# A nanobody against an Elusimicrobiota plasmid stabilization protein

Target, a plasmid stabilization protein from unclassified Elusimicrobiota: MPSRGLFFSPRSRRDLKALSRRDQEAILSDIESLASGAGLPAPPKVRKLKNVPNLHRLRTGDYRTIFRLTPGGIFILRVVPRKEFERALSRLWT

Starting nanobody: QVQLVESGGGLVQVGGSLRLSCVVSGSIRNFLKEGWYRQAPGKRREMVADIFVVGFTRYAGSVKGRFTISRDNAKKTSYLQMNNVKPEDTGVYYCRLFNGSSYWGQGTQVTVSS

Predicted structure:
């Protein structure tokens, strides 16, 4: 299985550090599983986002991890509550 | 071309302390976590401690409160501080780096004697 890089943006690191220990563990475990798999999990766990190439979101309970999938690896851009997802996504556009 | 080299294993008395080190060399720019695993004869390799690149740490229940994982980024070295060791801590300890693939060291023996 080809290996992928895993990259965390500075903002995603801040996003994670602001969360409870329980939520950080759940999200990081899902990211680990994402990185270990041969392909992306099916919806609703992972969903490709429209209008932005190679942008996806990972669902972990009430949180959404926005990531870009490229040949170079998985780039974790944001980790946000479900209710803030659309705002976070729109800011990545602009 | 990533290499992991463990050191610091040896004989330690019950209730004693030991510090294991894992030096990472080669070209690795990004990863999710480093960790320590152990394997006793005839048993499966088990997670002991993880340290994620974002700083989050995780421990097996059997070692929580006794072992501490840490990392020195400048030295590209992770440490496992083992305190108040018990006979069940005996085994070969392996460091691991995970970036989507796992990279393992050769292992270092820890033997806890009474």
């Amino acid at each position: 299985m080809p290996s992928r890089g895993l990259f965390f943006s500075p903002r995603s690191r801040r996003d994670l550090k602001a969360l409870s220990r329980r939520d950080q563990e759940a999200i990081l475990s899902d990211i680990e599983s994402l990185a270990s798999g041969a392909g992306l999990p099916a919806p609703p766990k992972v969903r490709k986002l429209k209008n932005v190439p190679n942008l996806h979101r990972l669902r972990t309970g009430d949180y959404r991890t926005i990531f870009r999938l490229t040949p170079g690896g998985i780039f974790i851009l944001r980790v946000v509550p479900r209710k803030e997802f659309e705002r976070a996504l729109s800011r990545l556009w602009t | 071309q990533v290499q992991l080299v463990e050191s610091g294993g040896g004989l330690v008395q019950v209730g004693g302390s030991l510090r294991l080190s894992c030096v990472v060399s080669g070209s690795i720019r990004n990863f999710l976590k480093e960790g320590w695993y152990r394997q006793a004869p005839g048993k499966r390799r088990e997670m002991v401690a993880d340290i994620f690149v974002v700083g989050f740490t995780r421990y097996a229940g059997s070692v929580k409160g006794r072992f501490t994982i840490s990392r020195d980024n400048a030295k590209k070295t992770s440490y496992l501080q083992m305190n108040n060791v018990k006979p069940e801590d005996t085994g070969v300890y392996y460091c691991r780096l995970f970036n989507g693939s796992s990279y393992w060291g050769q292992g270092t023996q820890v033997t806890v004697s009474s």

The site joined a target strand (L6, F7, F8) to a helical surface where hydrophobic L28 lay among polar R21, Q24, E25 and E32. The binder's CDR1 bridged strand and helix, CDR2 reached from target F8 across L28 to R21, and CDR3 rested against target E32, A35 and S36.

Nothing was assayed, and all structures and binding effects were computed predictions. Each round was compared with the parent sequence, the best design up to that point. Numbering is sequential along each chain, and residues belong to the binder unless marked as the target's.

## CDR2 and neighbouring loops around target F8 and L28

Round 1. Following F52V and V54W in CDR2, predicted binding was reduced. V52 kept little of the phenylalanine's contact with target L28. W54 retained target F8 and L28, added R13, L16 and K17, and hydrogen-bonded to Q24. However, binder L32 lost target E32 and binder V53 lost target F8, suggesting that the new contacts came at their neighbours' expense.

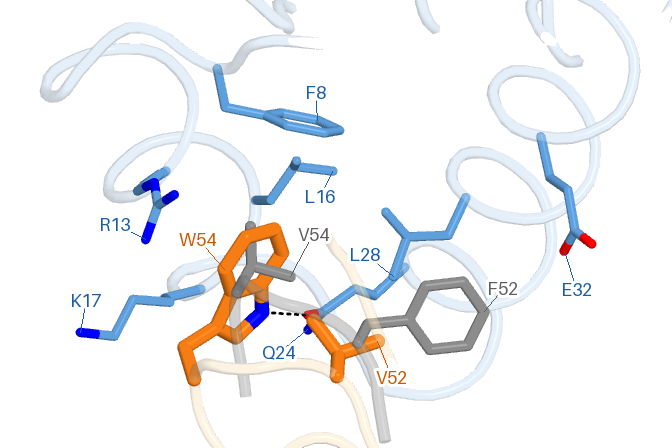
V54W and F52V near target F8, L16, Q24 and L28, with old side chains gray, new ones orange and target residues blue. Only one of the repeated predictions is pictured each time, with dashes for its possible hydrogen bonds; some don't hold up in repeat predictions, and the text doesn't count them.

Round 2. V54R alone was predicted to be a strongly affinity-reducing mutation. Valine had rested on target F8 and L28, whereas the variant could not be placed reliably. A long cation probably suited neither that greasy patch nor the nearby target R13 and K17.

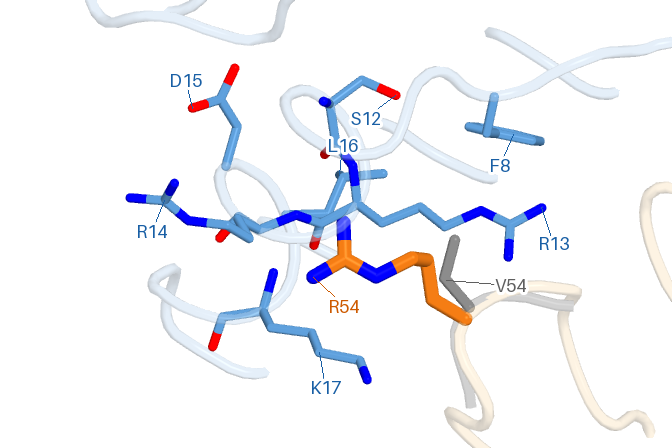
V54R laid onto the parent's pose, near target F8, R13, L16 and K17.

Round 3. Modelled affinity after F52Y, N99K and S101G stood below that of the parent sequence. Y52 still met target L28. In CDR3, K99 lost faint contacts with target R4, G5 and L6, while position 101 still grazed target S3. The G100 backbone gained a hydrogen bond to target S3, and F98 left target S36. No single cause could be separated out.

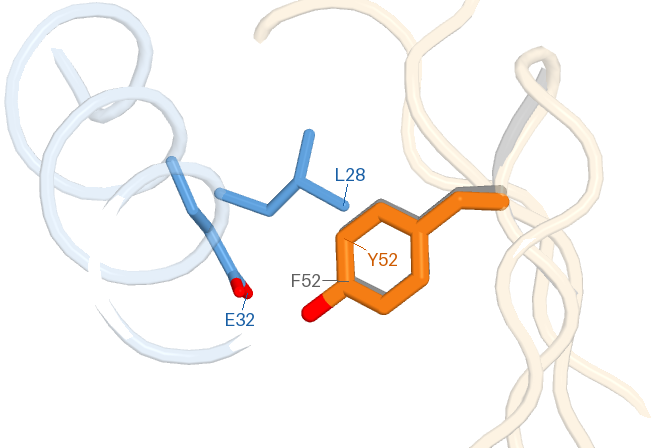
F52Y beside target L28 and E32.

Round 4. Following L32V in CDR1 and R58Y in CDR2, computed binding weakened. The pose shifted, and the shorter V32 met target L28 and E32, abandoning L6 and F8. Y58 exchanged a hydrogen bond to target S29 and a salt bridge with target E32 for contact with target R21 and a hydrogen bond to target Q24. N30 also lost target F7, suggesting a loosened hold on the strand.

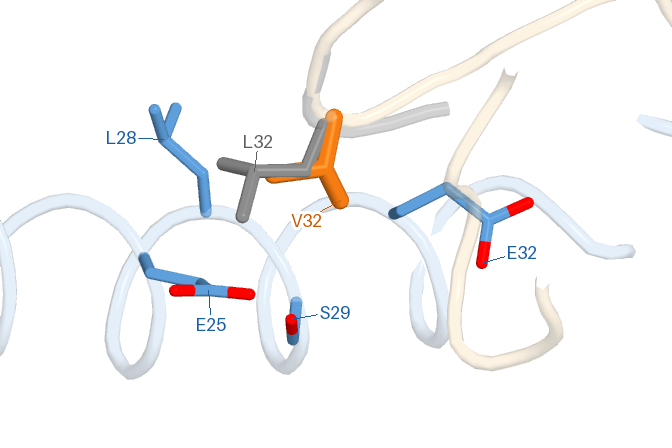
L32V near target L28 and E32, with the old binder laid onto the new pose.

Round 5. The combination of L32A, V54S and F56H was sharply affinity-reducing in the prediction. No dependable pose emerged. The original side chains had covered target L6, F8 and L28, so removing so much hydrophobic surface was a plausible cause.

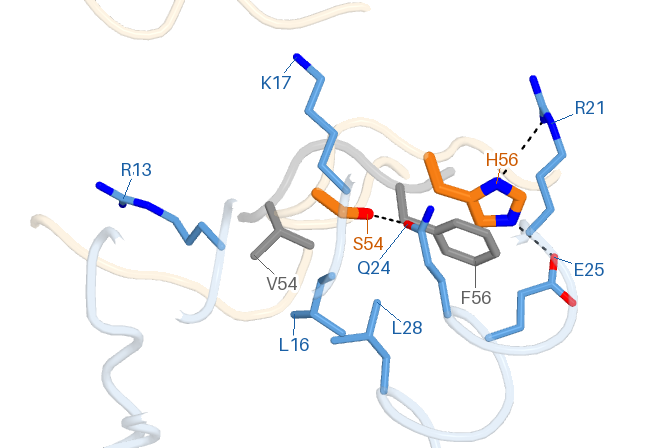
F56H and V54S near target L16, R21, Q24 and L28.

## Along the target strand and helix

Round 6. Predicted affinity after L32F and F56L stood above that of the parent sequence, and both were carried forward. F32 kept target L6, F8 and E32 and also reached L28 and I31, its ring apparently filling the space between strand and helix. L56 preserved the contacts with target R21, Q24, E25 and L28. Binder N30 and N99 gained hydrogen bonds to the target L6 backbone, V54 moved from target L28 to L16, and R58 lost its salt bridge.

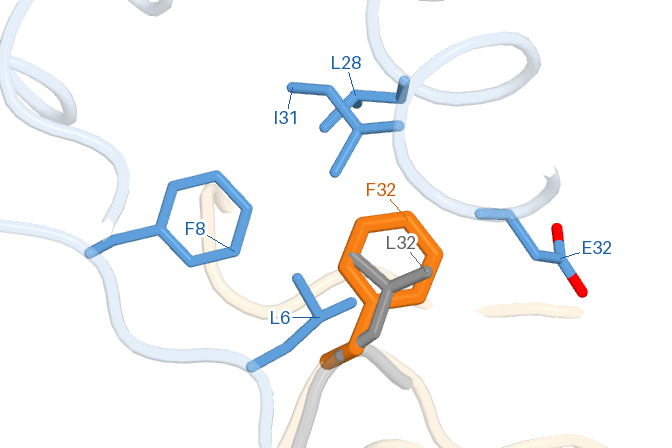
L32F among target L6, F8, L28, I31 and E32.

Round 7. Following F32L and T57N, expected binding fell. Leucine gave up target L28 and I31, and N30 lost its hydrogen bond to target L6. Position 57 in CDR2 kept its backbone bond to target R21, which made the missing ring the likelier cause.

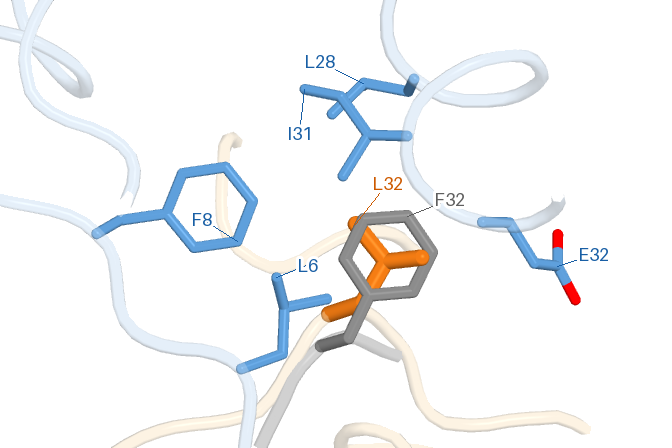
F32L among target L6, F8, L28 and I31.

Round 8. Together, T57I and S101I were an affinity-reducing change in the modelled complex. I57 retained the backbone bond to target R21, and I101, like serine, only brushed target S3. The contacts did not explain the decline.

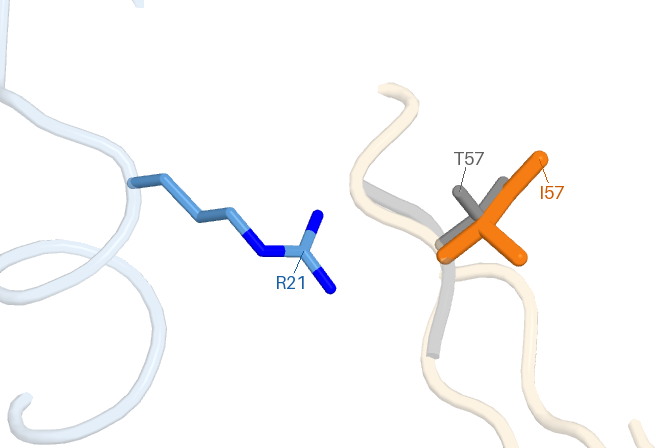
T57I beside target R21.

Round 9. Computed affinity after N30L and L56I stood far below that of the parent sequence. The variant's placement was uncertain. Leucine could not reproduce the N30 side-chain hydrogen bond to target L6, and isoleucine, branching closer to the backbone, may have fitted the helix poorly.

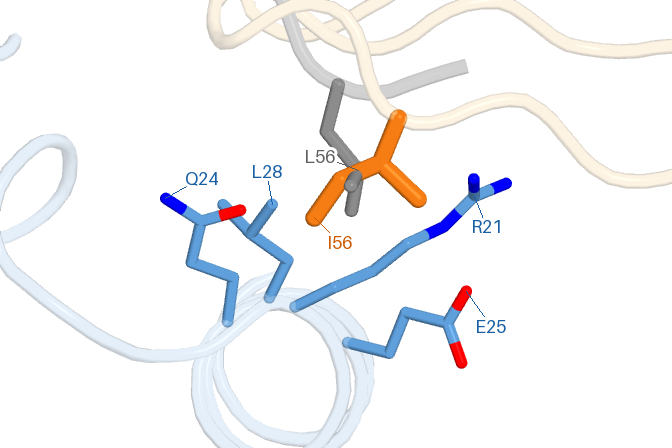
L56I near target R21, Q24, E25 and L28.

Round 10. Following R58F, predicted binding dropped steeply. Arginine had leaned on target E25, while the ring spread over target R21, Q24, E25 and L28, the surface used by binder L56. L56 lost target R21, V54 lost target L16, and the N30 hydrogen bond disappeared. The ring seemed to compete for an occupied patch.

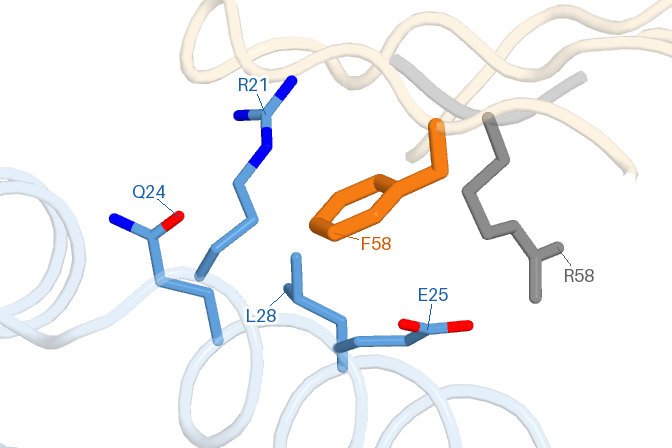
R58F against target R21, Q24, E25 and L28.

## CDR3 and the target's N-terminal segment

Round 11. G100W was modelled as a strongly affinity-reducing mutation. Glycine had skimmed target S3, R4 and A35, and tryptophan lay against target R4 and G5. R58 regained its salt bridge, but F32 lost target L28, V54 slid from target L16 to L28, and the N30 hydrogen bond broke. Bulk at the rim probably unseated the centre.

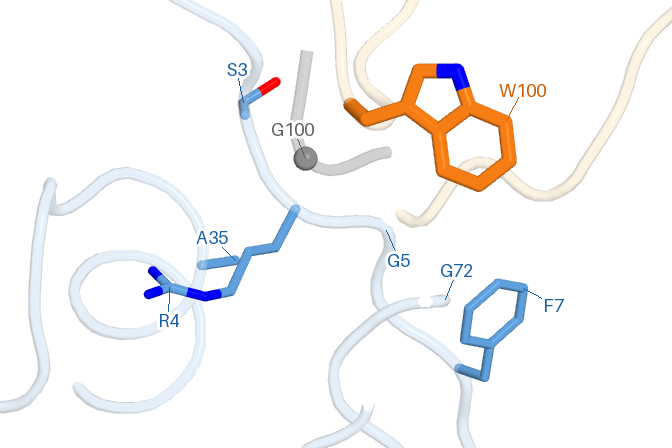
G100W near target S3, R4, G5 and A35.

Round 12. Expected affinity after F32R, F98Y and N99D lay far below that of the parent sequence. No trustworthy pose was found. F32 had occupied a hydrophobic hollow, F98 had touched target E32 and A35, and N99 had paired backbones with target L6. Burying a charge at 32 was a likely penalty, although it was not tested alone.

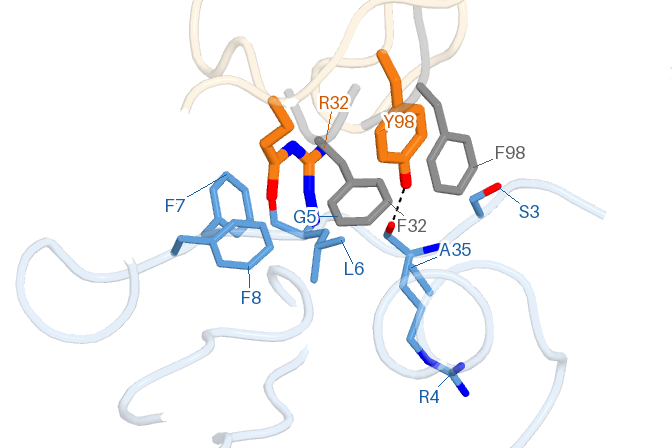
F32R and F98Y near target L6, F7, F8 and A35.

## The CDR2 face and CDR1 edge

Round 13. Following F52W and L56G, modelled binding was greatly reduced. W52 reached only target L28, as phenylalanine had, while G56 kept just a trace of contact with target Q24. V53 lost target F8, and N30 lost its hydrogen bond. The larger ring apparently could not compensate for an uncovered helix.

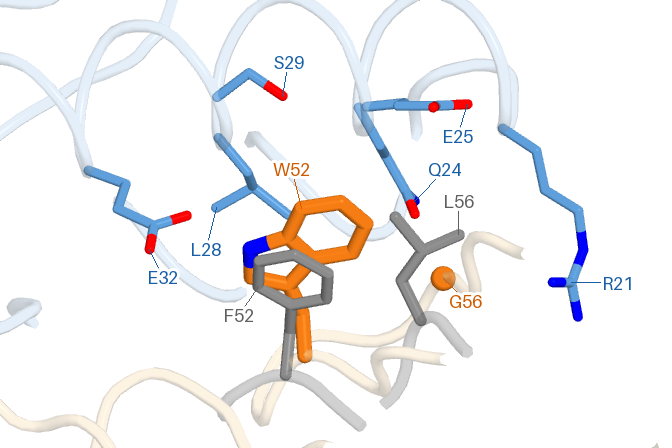
L56G and F52W near target R21, Q24, E25 and L28.

Round 14. The N30D, L56A and G100D combination was predicted to reduce affinity severely. The binder had no reliable placement. Aspartate could not donate the hydrogen bond that N30 made to target L6, and alanine offered the helix little surface. Either could have mattered, as could the new charge at 100.

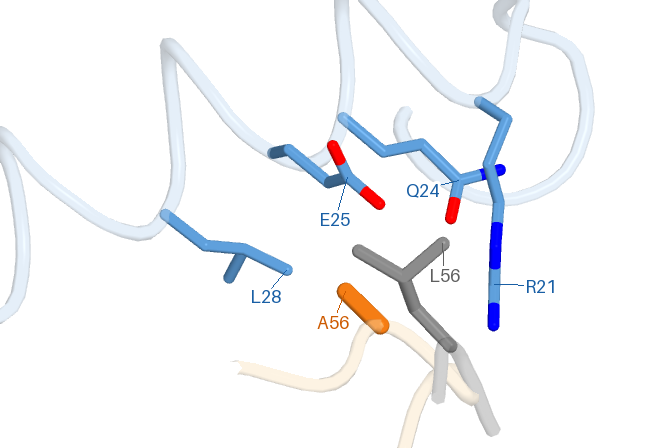
L56A near target R21, Q24, E25 and L28.

Round 15. Computed affinity after V54T stood above that of the parent sequence, and the mutation was kept. Valine had touched target L16 and K17. Threonine retained target L16 and added a hydrogen bond to target Q24. Its hydroxyl probably found a polar partner without demanding more room.

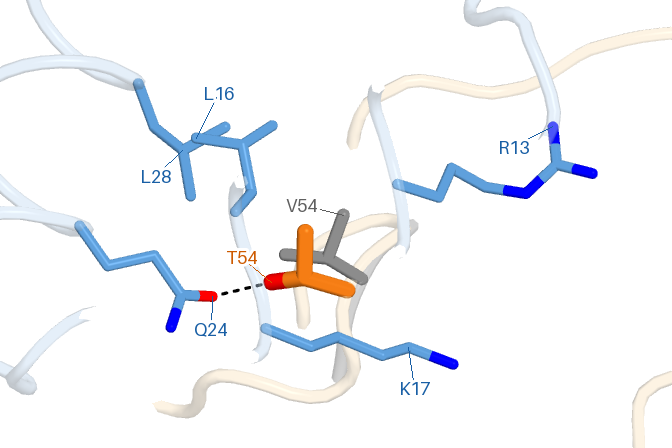
V54T among target L16, K17 and Q24.

Round 16. Following N30S, E34M and V53I, predicted binding was enhanced, and all three were carried forward. S30 preserved the hydrogen bond to target L6 and contact with target F7, and I53 stayed on target F8. Position 34 in CDR1 made no stable target contact before or after. F32 picked up target I31 again, T54 gained target K17, and N99 still bonded to the target L6 backbone, though no longer through its own. The fit seemed closer, but no mutation could be credited individually.

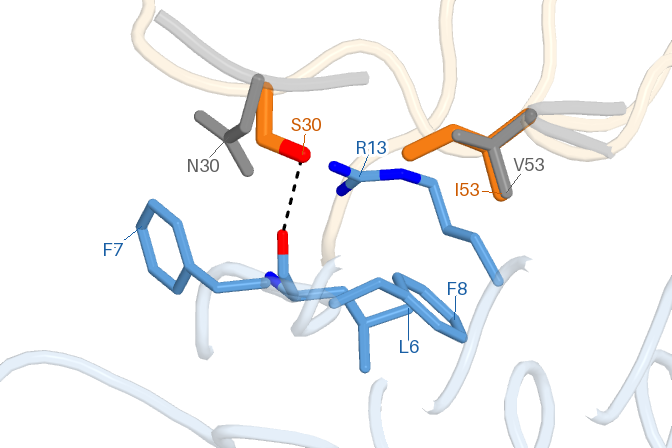
N30S and V53I near target L6, F7 and F8.

Round 17. T57V was roughly affinity-neutral in the modelled complex and was not kept. The hydrogen bond to target R21 persisted, presumably because it used the binder's backbone and did not need the hydroxyl.

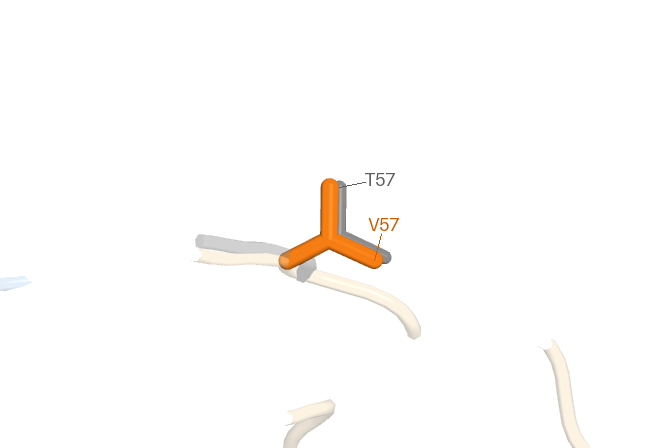
T57V, with no target residue close enough to be drawn.

## The assembled interface

The best design came from round 16 and carried N30S, L32F, E34M, V53I, V54T and F56L. It was predicted to bind far better than the starting nanobody, with a confidently modelled interface.

Final nanobody: QVQLVESGGGLVQVGGSLRLSCVVSGSIRSFFKMGWYRQAPGKRREMVADIFITGLTRYAGSVKGRFTISRDNAKKTSYLQMNNVKPEDTGVYYCRLFNGSSYWGQGTQVTVSS

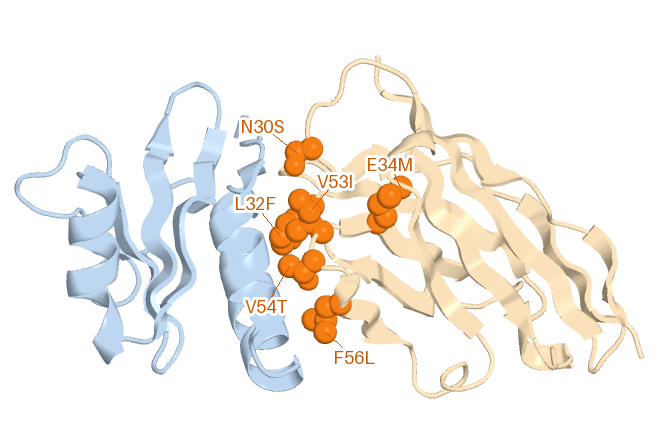
The final complex, with the target pale blue, the binder pale orange and side chains that differ from the start as orange spheres.

The predictions favored a hydrophobic centre: phenylalanine at 32 between the target strand and helix, F52 on target L28, I53 on target F8, leucine at 56 along target R21, Q24 and E25, and F98 by target A35. Around it they favored compact polar side chains, with a hydrogen-bond donor at 30 and asparagine at 99 facing the target L6 backbone, and threonine at 54 reaching target Q24. Binder K33 and R58 supplied positive partners for target E32 and E25, respectively.

The clearest things to avoid, each tested alone, were arginine at 54, phenylalanine at 58 and tryptophan at 100. Combined mutations also argued against shrinking or charging 32, cutting 56 back to alanine or glycine, and removing the donor at 30. Extra contacts from a bulky side chain did not improve predicted binding when established contacts on the strand were lost.